The target is a SEL1-like repeat protein from Bradyrhizobium, and the sequence used here may be only one domain of it. Repeat proteins of this family are built from pairs of helices stacked side by side.

Target sequence: MPAIRLFRPLAETGNAKAQHLVGVMYRKGQGVARNSARAFMWLSLAARRGDARAKAELQQVSQAMSPQEISQAGEMVQTCEASNYRACEY

The binder is a small designed protein of 77 residues that approaches the target with two helices, joined by a loop.

Starting binder sequence: MTEEELEVLEAAIDILTELYEEGLPPSNLFPPPSPKERAIRNIIEKIEESLEPAKEKGIPVSKIEKKFEKLEKLVKQ

Predicted complex (target, then binder):
Amino acid sequence: MPAIRLFRPLAETGNAKAQHLVGVMYRKGQGVARNSARAFMWLSLAARRGDARAKAELQQVSQAMSPQEISQAGEMVQTCEASNYRACEY
Amino acid sequence: MTEEELEVLEAAIDILTELYEEGLPPSNLFPPPSPKERAIRNIIEKIEESLEPAKEKGIPVSKIEKKFEKLEKLVKQ
Repeated sequence: MPAIRLFRPLAETGNAKAQHLVGVMYRKGQGVARNSARAFMWLSLAARRGDARAKAELQQVSQAMSPQEISQAGEMVQTCEASNYRACEY
Repeated sequence: MTEEELEVLEAAIDILTELYEEGLPPSNLFPPPSPKERAIRNIIEKIEESLEPAKEKGIPVSKIEKKFEKLEKLVKQ
């Protein structure tokens, strides 16, 4: 079973460690297609909760993103948090 | 089962233990479980399904198994 299937539901509980791990999986393409916008979103959520590793990785991911991609990821963060993590990957 | 796969299972068990120790969502006792609670229960089942074959192959999983036993006690409380 791919690790992303274990950790994505855990990240949707709001757990920062799980959010960081899911963000890394999207950044590296581990068990899912690489997706910088989703990586940015999950890492941003984890970083907001004080996860220092997520904050450092967020800097790396953002350097590879266009302004349009960053704007899209910002909207994804808002939607995810507003839905209490129910609508994080729409 | 690879060493990487064992690390993934251990990380999942650690996160689940943390969630149950923090007092997970209030809707789980008497009404039907939420979709998130069902997904969490499915993860716990998949962890158990992965550990049993590893034990039969003689892979050293005693640390992970002790962590999983702690998690199961929390889940049943």

The site lies mostly on the target's helices. Its greasy part is formed by Ala3, Leu6, Phe7, Pro9, Leu10, Ala18 and Leu21. Around this lie more polar or charged residues: Arg5, Glu12, Thr13 and Lys17 on helices, and Asn15, Asn84, Tyr85 and Arg86 in loops. Met1, at the very start of the chain, also belongs to the site.

In the starting model, the binder's helix 1 lays Val8, Ala11, Ala12, Ile15, Leu16 and Leu19 against the target, while Glu18 hydrogen-bonds to the target's Asn15. Helix 2 adds Lys36, Ala39, Ile43 and Lys46. Everything said below about structure or binding comes from computed predictions, and none of it has been measured in a lab.

Each round changes the best design so far, called the baseline. A mutation is carried forward only if it is predicted to improve binding.

## Round 1: A39S

What happens when Ala39, on the binder's helix 2, becomes serine? A39S is predicted to leave binding about the same, so the baseline keeps its alanine.

Ala39 rests against the target's Pro9. Serine is only slightly larger but carries a polar hydroxyl, and in the model its contact with Pro9 is marginal. One small side chain has replaced another at a modest contact, which probably explains why so little changes.

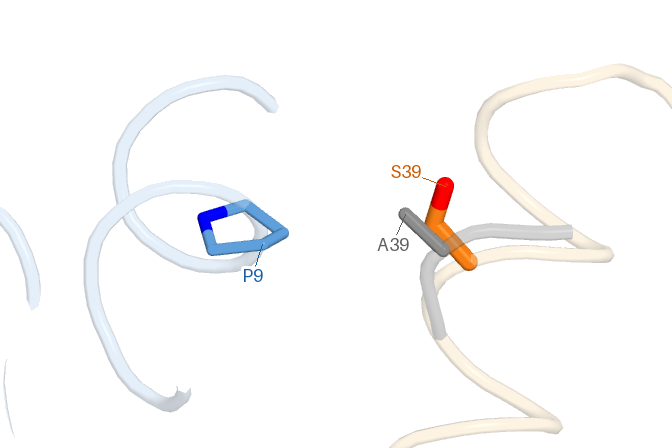
Close-up of A39S, with the old side chain in gray, the new one in orange and the target's Pro9 in blue. Only one of the repeated predictions is pictured each time, with dashes for its possible hydrogen bonds; a bond that most other predictions lack is treated as absent in the text.

## Round 2: I43Q

Can Ile43, further along helix 2, be swapped for glutamine, a side chain of similar length but polar? I43Q is predicted to impair binding, and isoleucine stays.

In the baseline, Ile43 sits against the target's Leu6, Pro9 and Leu10, a thoroughly nonpolar surrounding. With glutamine, the model no longer settles on a binding arrangement it can be confident in, so there are no new contacts worth reading. A likely reason is that glutamine's polar amide gains little from greasy neighbors and pays a price for leaving water.

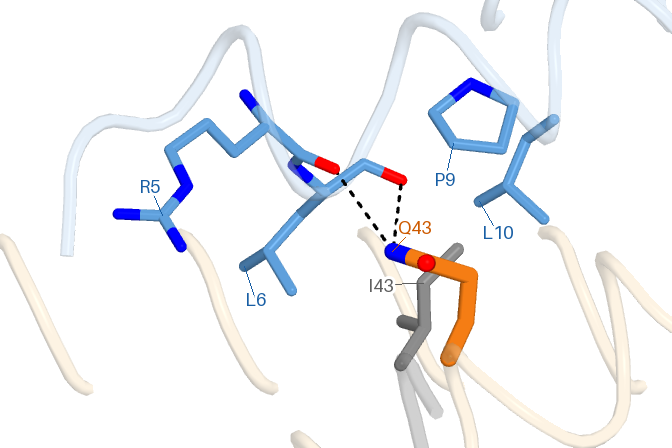
Close-up of I43Q, with the target's Arg5, Leu6, Pro9 and Leu10.

## Round 3: K46Y

Lys46 sits near the edge of the interface on helix 2. Does an aromatic ring serve better there? K46Y is predicted to make no clear difference, and the baseline is unchanged.

The contacts, however, do change. Lys46 lies along the target's Met1, whereas Tyr46 reaches Leu6, and the whole binder shifts its position. Val8 gives up Ala3 and Phe7 for Met25, and Ala11 loses Phe7. In exchange, Glu18 now touches the target's Lys17, and Lys36 touches Thr13. The gains and losses may roughly cancel, though with the pose itself moving, the contacts can't settle the matter.

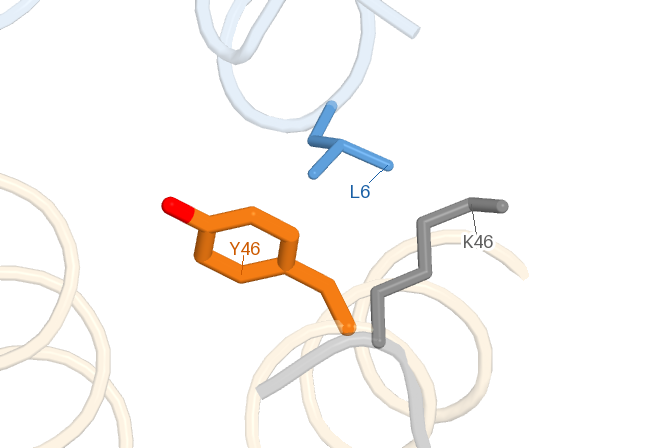
Close-up of K46Y, with the old binder laid onto the new pose and the target's Leu6 shown.

## Round 4: L19N

What if Leu19, near the end of helix 1, becomes asparagine? L19N is predicted to impair binding and is dropped.

Leu19 lies against the target's Thr13 and Asn15. Since both of those are polar, a polar partner might look reasonable. Yet the model with Asn19 offers no arrangement to trust. The inference is that this position depends on the nonpolar bulk of leucine, which asparagine, shorter and polar, doesn't supply.

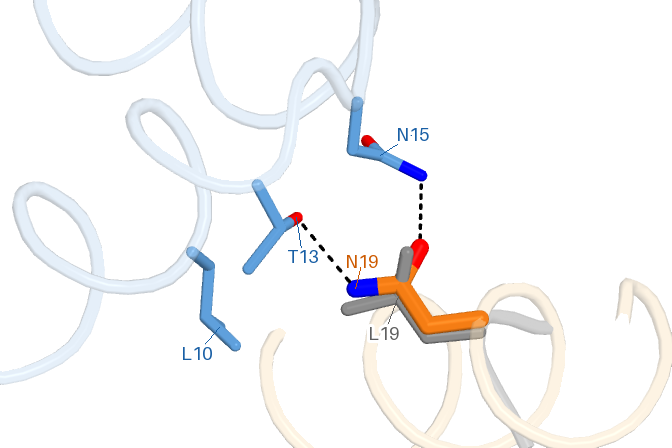
Close-up of L19N, with the target's Leu10, Thr13 and Asn15.

## Round 5: A12L

Ala12 is a small residue in the middle of the helix 1 contact surface. Is there room for a leucine? A12L is predicted to improve binding, and it joins the baseline.

Alanine touches only the target's Phe7. Leu12 keeps that contact and adds Leu6. Elsewhere, Ile43 loses its contact with Pro9, evidently a tolerable cost. The probable benefit is simple: a larger nonpolar side chain covers more of a nonpolar surface.

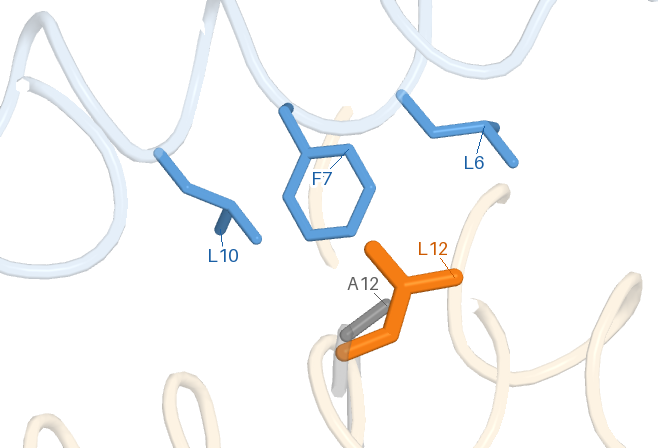
Close-up of A12L, with the target's Leu6, Phe7 and Leu10.

## Round 6: A39Y

Position 39 returns, this time with a much larger residue. Can helix 2 accommodate tyrosine where alanine sits? A39Y is predicted to impair binding, so alanine remains.

Tyr39 still touches the target's Pro9, as Ala39 does, so the direct contact isn't what is lost. The changes are around it. Leu19 lets go of Thr13, and Ile43 lets go of Leu6. Some new contacts appear: Pro25 meets Thr13, Lys46 meets Leu6, and the backbone of the binder's Asn28 hydrogen-bonds to the target's Arg86. A plausible reading is that the bulky ring disturbs its neighbors' fit, and the new contacts don't make up for it.

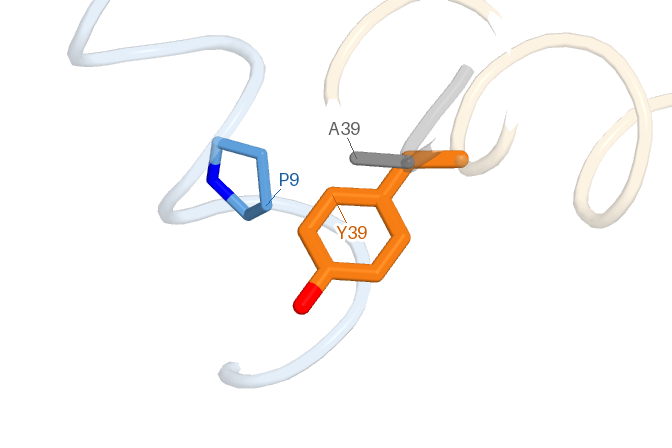
Close-up of A39Y, with the target's Pro9.

## Round 7: L19I

Leucine and isoleucine have the same atoms in a different arrangement. Does that matter at position 19? L19I is predicted to improve binding, and the baseline now carries Ile19 alongside Leu12.

In the current baseline, Leu19 contacts only the target's Thr13. Ile19 touches Thr13, Leu10 and Asn15. The side chain is just as nonpolar as before, so the difference is presumably one of shape, with isoleucine's branch close to the backbone fitting this spot better.

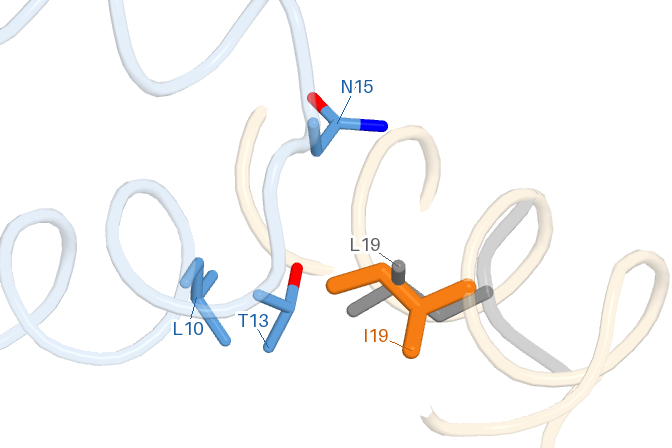
Close-up of L19I, with the target's Leu10, Thr13 and Asn15.

## Round 8: I19L and K36E

Two mutations arrive together: I19L puts leucine back at position 19, and K36E reverses the charge at position 36 on helix 2. How does the pair fare? Together they are predicted to impair binding by a large margin, and neither is kept.

Leu19 makes only faint contact with Leu10, Thr13 and Asn15. At position 36, the lysine side chain had hydrogen-bonded to the backbone of the target's Glu12 and lain against that residue. Glu36 gives this up and forms a salt bridge with the target's Arg86 instead. Placing a negative charge near Glu12 may be unfavorable, but the round can't say how much of the damage belongs to either mutation.

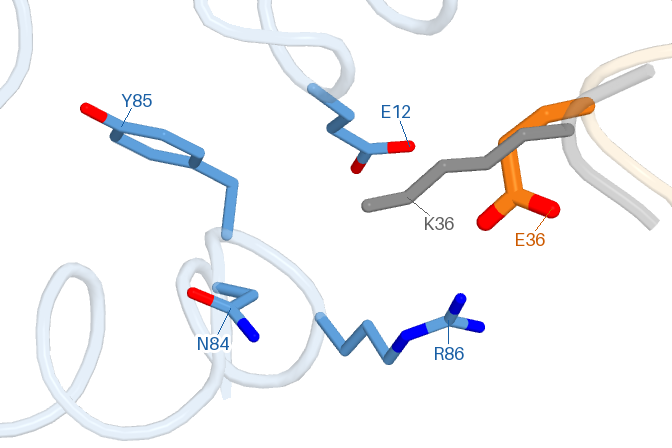
Close-up of K36E, made together with I19L, showing the target's Glu12, Asn84, Tyr85 and Arg86.

## Round 9: K36M

Does position 36 need a charge at all? K36M, which swaps lysine for a nonpolar side chain of similar length, is predicted to leave binding about where it was. The baseline keeps lysine.

Lys36 loses its hydrogen bond to the Glu12 backbone and its contact with that residue, while Met36 settles against the target's Thr13. One kind of contact seems to stand in for the other. Lysine's charge therefore looks useful but not essential.

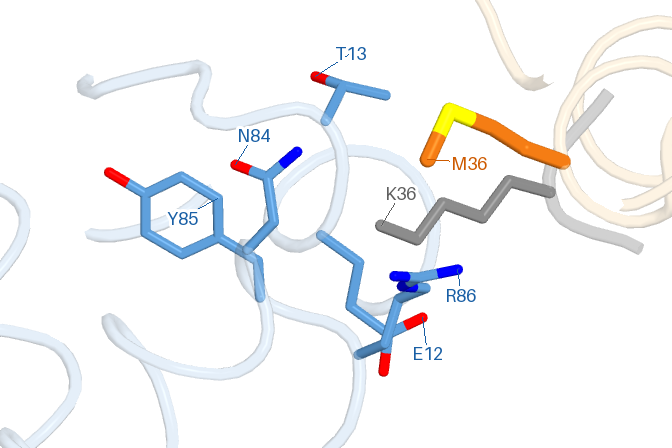
Close-up of K36M, with the target's Glu12, Thr13, Asn84, Tyr85 and Arg86.

## Round 10: I40S

Ile40 sits on helix 2, beside Ala39. What does it contribute, if serine takes its place? I40S is predicted to impair binding, and isoleucine stays.

The direct contacts hardly explain it, because both Ile40 and Ser40 only graze the target's Leu10 and Thr13. Its neighbors change more: Lys36 loses its hold on Glu12, and Ala39 its contact with Pro9, while Lys46 gains Leu6. Serine is smaller and polar, so it may support the surrounding packing less well, but that remains a guess.

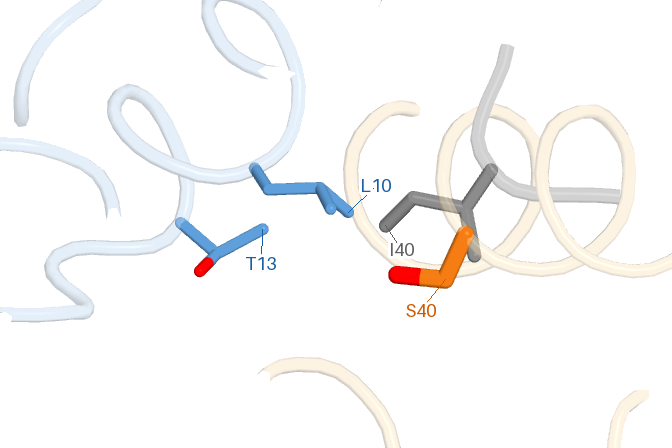
Close-up of I40S, with the target's Leu10 and Thr13.

## Round 11: L24F

Leu24 lies in the loop after helix 1 and has no steady contact with the target. Could a phenylalanine find one? L24F is predicted to improve binding, and Phe24 enters the baseline.

The larger aromatic side chain reaches the target's Thr13. Ile40 also gains firmer contact, now lying against Pro9 and Thr13, while Ala39 loses Pro9. The likely advantage is added nonpolar surface at a place that had contributed little directly.

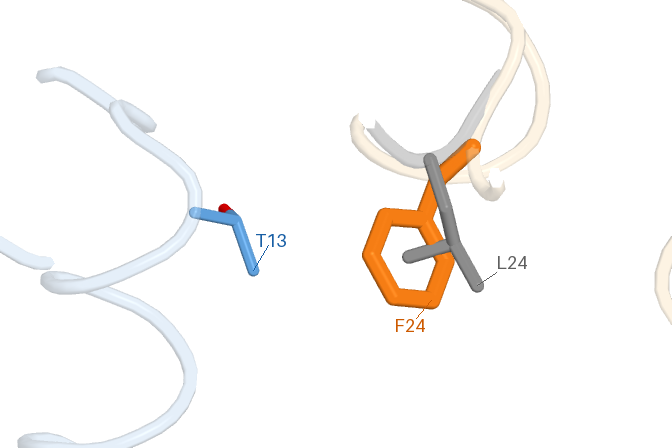
Close-up of L24F, with the target's Thr13.

## Round 12: I43K

Position 43 comes up again, now with a positive charge. Does lysine's long chain make up for it? I43K is predicted to impair binding severely, and the baseline stays put.

Lys43 still touches the target's Leu6 and Leu10 and even adds Pro9. So contact alone is not enough. The charged end is probably costly to hold among nonpolar residues. Nearby, Leu12 loses Leu6, and Ile40 loses both Pro9 and Thr13.

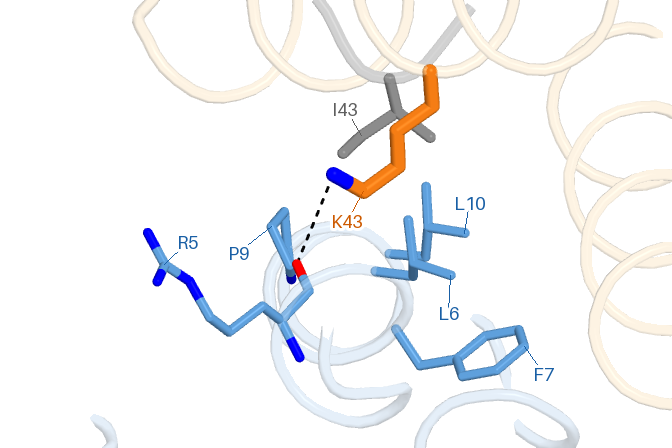
Close-up of I43K, with the target's Arg5, Leu6, Phe7, Pro9 and Leu10.

## Round 13: I43E

If a positive charge is tried at position 43, what about a negative one? I43E is also predicted to impair binding by a wide margin, and Ile43 remains.

Glu43 keeps Leu6 but loses Leu10. Leu12 again parts from Leu6, Ile40 from Pro9, and Lys46 from Met1. With glutamine, lysine and glutamate all predicted to do worse here, the common thread appears to be polarity rather than the sign of the charge.

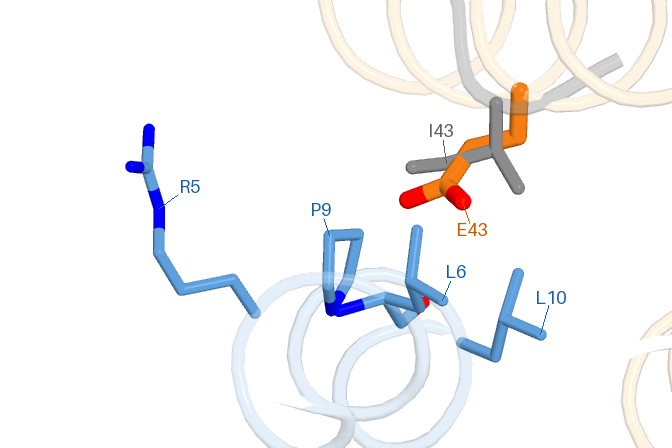
Close-up of I43E, with the target's Arg5, Leu6, Pro9 and Leu10.

## Round 14: I15M

Ile15 is at the center of helix 1's contact surface. Is a longer, more flexible nonpolar side chain any different? I15M is predicted to bind about as well as the baseline, which keeps isoleucine.

Both side chains touch the target's Phe7, Leu10, Lys17 and Ala18. Met15 trades Asn15 for Leu21, and Leu12 picks up Leu10. Nonpolar character is preserved and most contacts survive, which fits the small effect.

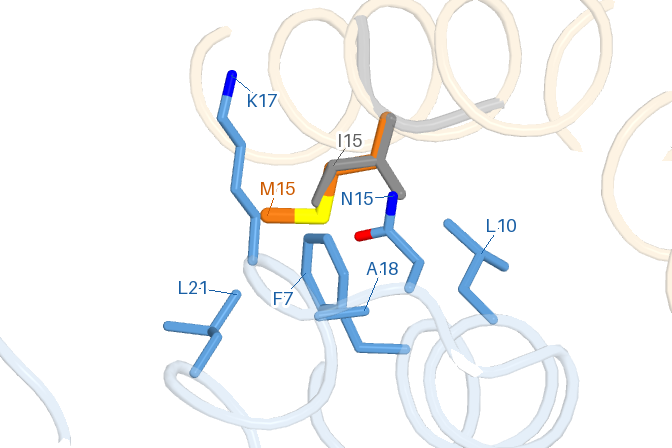
Close-up of I15M, with the target's Phe7, Leu10, Asn15, Lys17, Ala18 and Leu21.

## Round 15: I40T

Threonine is branched like isoleucine but shorter and partly polar. Will it do at position 40? I40T is predicted to change binding little, and the baseline is kept.

This is somewhat surprising from the contacts. Ile40 now lies against the target's Pro9, Leu10 and Thr13, while Thr40 only skims the last two. Perhaps threonine's remaining nonpolar part is enough, but the contacts don't show why the loss costs so little.

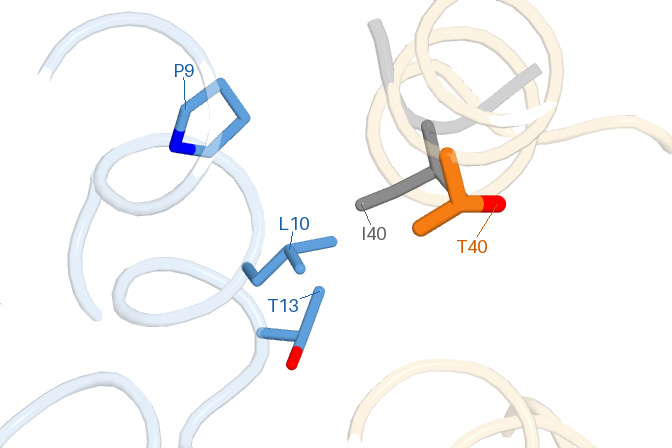
Close-up of I40T, with the target's Pro9, Leu10 and Thr13.

## Round 16: I19W

Would the largest side chain of all, tryptophan, cover more at position 19? I19W is predicted to impair binding greatly, and Ile19 holds its place.

Ile19 contacts Leu10, Thr13 and Asn15 on the target. With Trp19, the model finds no binding arrangement that inspires confidence. Tryptophan is largely nonpolar, so its size is the likelier problem: there may simply be no space for it.

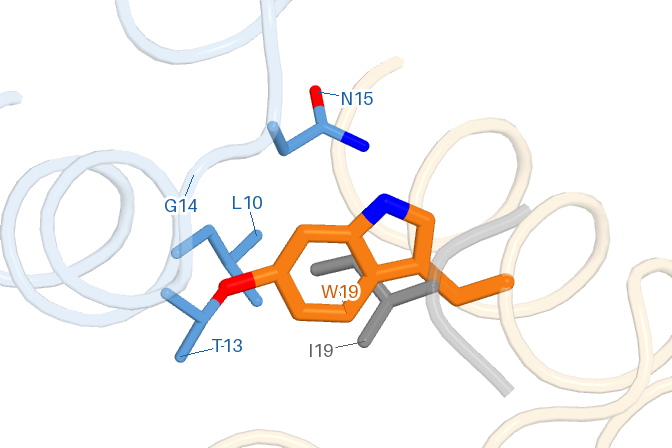
Close-up of I19W, with the target's Leu10, Thr13, Gly14 and Asn15.

## Round 17: A11I and P53R

Another pair: A11I enlarges a small residue on helix 1, and P53R puts an arginine on helix 2. What do they do together? The pair is predicted to improve binding, and both mutations enter the baseline.

Ala11 touches the target's Phe7, and so does Ile11, whose larger nonpolar side chain may cover it better. Position 53 has no steady contact with the target before or after. That makes A11I the more obvious candidate, but the two were never separated, so the credit stays shared.

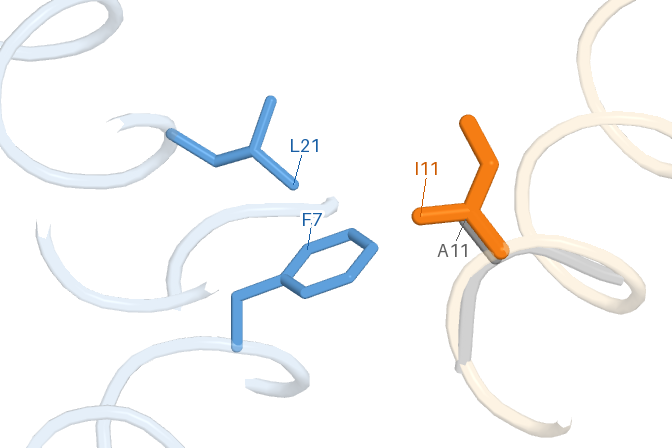
Close-up of A11I, made together with P53R, showing the target's Phe7 and Leu21.

## Where the design ends up

The last baseline is the best design overall. It carries A11I, A12L, L19I, L24F and P53R, and is predicted to bind far better than the starting design, in a confidently modelled pose.

Final binder sequence: MTEEELEVLEILIDILTEIYEEGFPPSNLFPPPSPKERAIRNIIEKIEESLERAKEKGIPVSKIEKKFEKLEKLVKQ

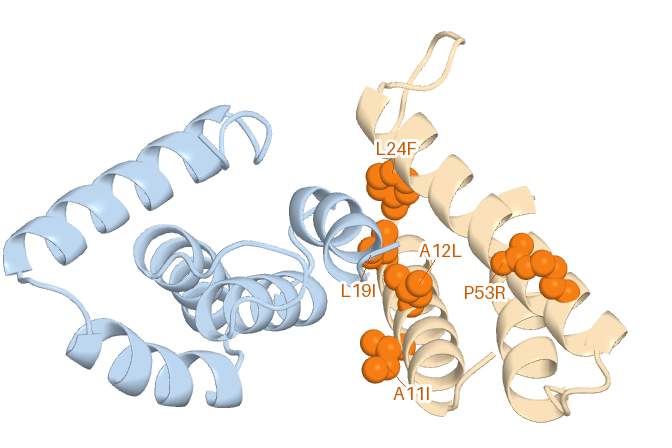
The whole final complex, with the target in pale blue, the binder in pale orange and the side chains that differ from the start as orange spheres.

## What this target wants from a binder

The predictions favor a nonpolar helix 1 laid over the target's Leu6, Phe7 and Leu10. Position 12 gains from leucine in place of alanine. Position 11 may likewise prefer isoleucine, though that was seen only alongside P53R. Position 15 accepts either isoleucine or methionine.

Position 19 is demanding. Isoleucine is favored over leucine, while asparagine and tryptophan both do worse, so it seems to want a nonpolar side chain of moderate size and the right shape.

On helix 2, position 43 should stay nonpolar, because it faces Leu6 and Leu10 and every polar or charged replacement tried is predicted to hurt. Position 39 is best kept small: serine is tolerated, tyrosine is not. At position 40, isoleucine is a sound choice. Threonine passes and serine does not, but they were tried on different baselines.

Position 36 works with lysine or methionine. Glutamate is best avoided there, with the caveat that it was tested only together with I19L. Position 46 tolerates lysine or tyrosine, and in the loop, phenylalanine at position 24 is favored for reaching Thr13.

The broader lesson is to fill nonpolar gaps with nonpolar side chains that fit, and to keep polar groups out of the greasy center. Contact with the target is not enough by itself; the chemistry of the side chain making it has to match.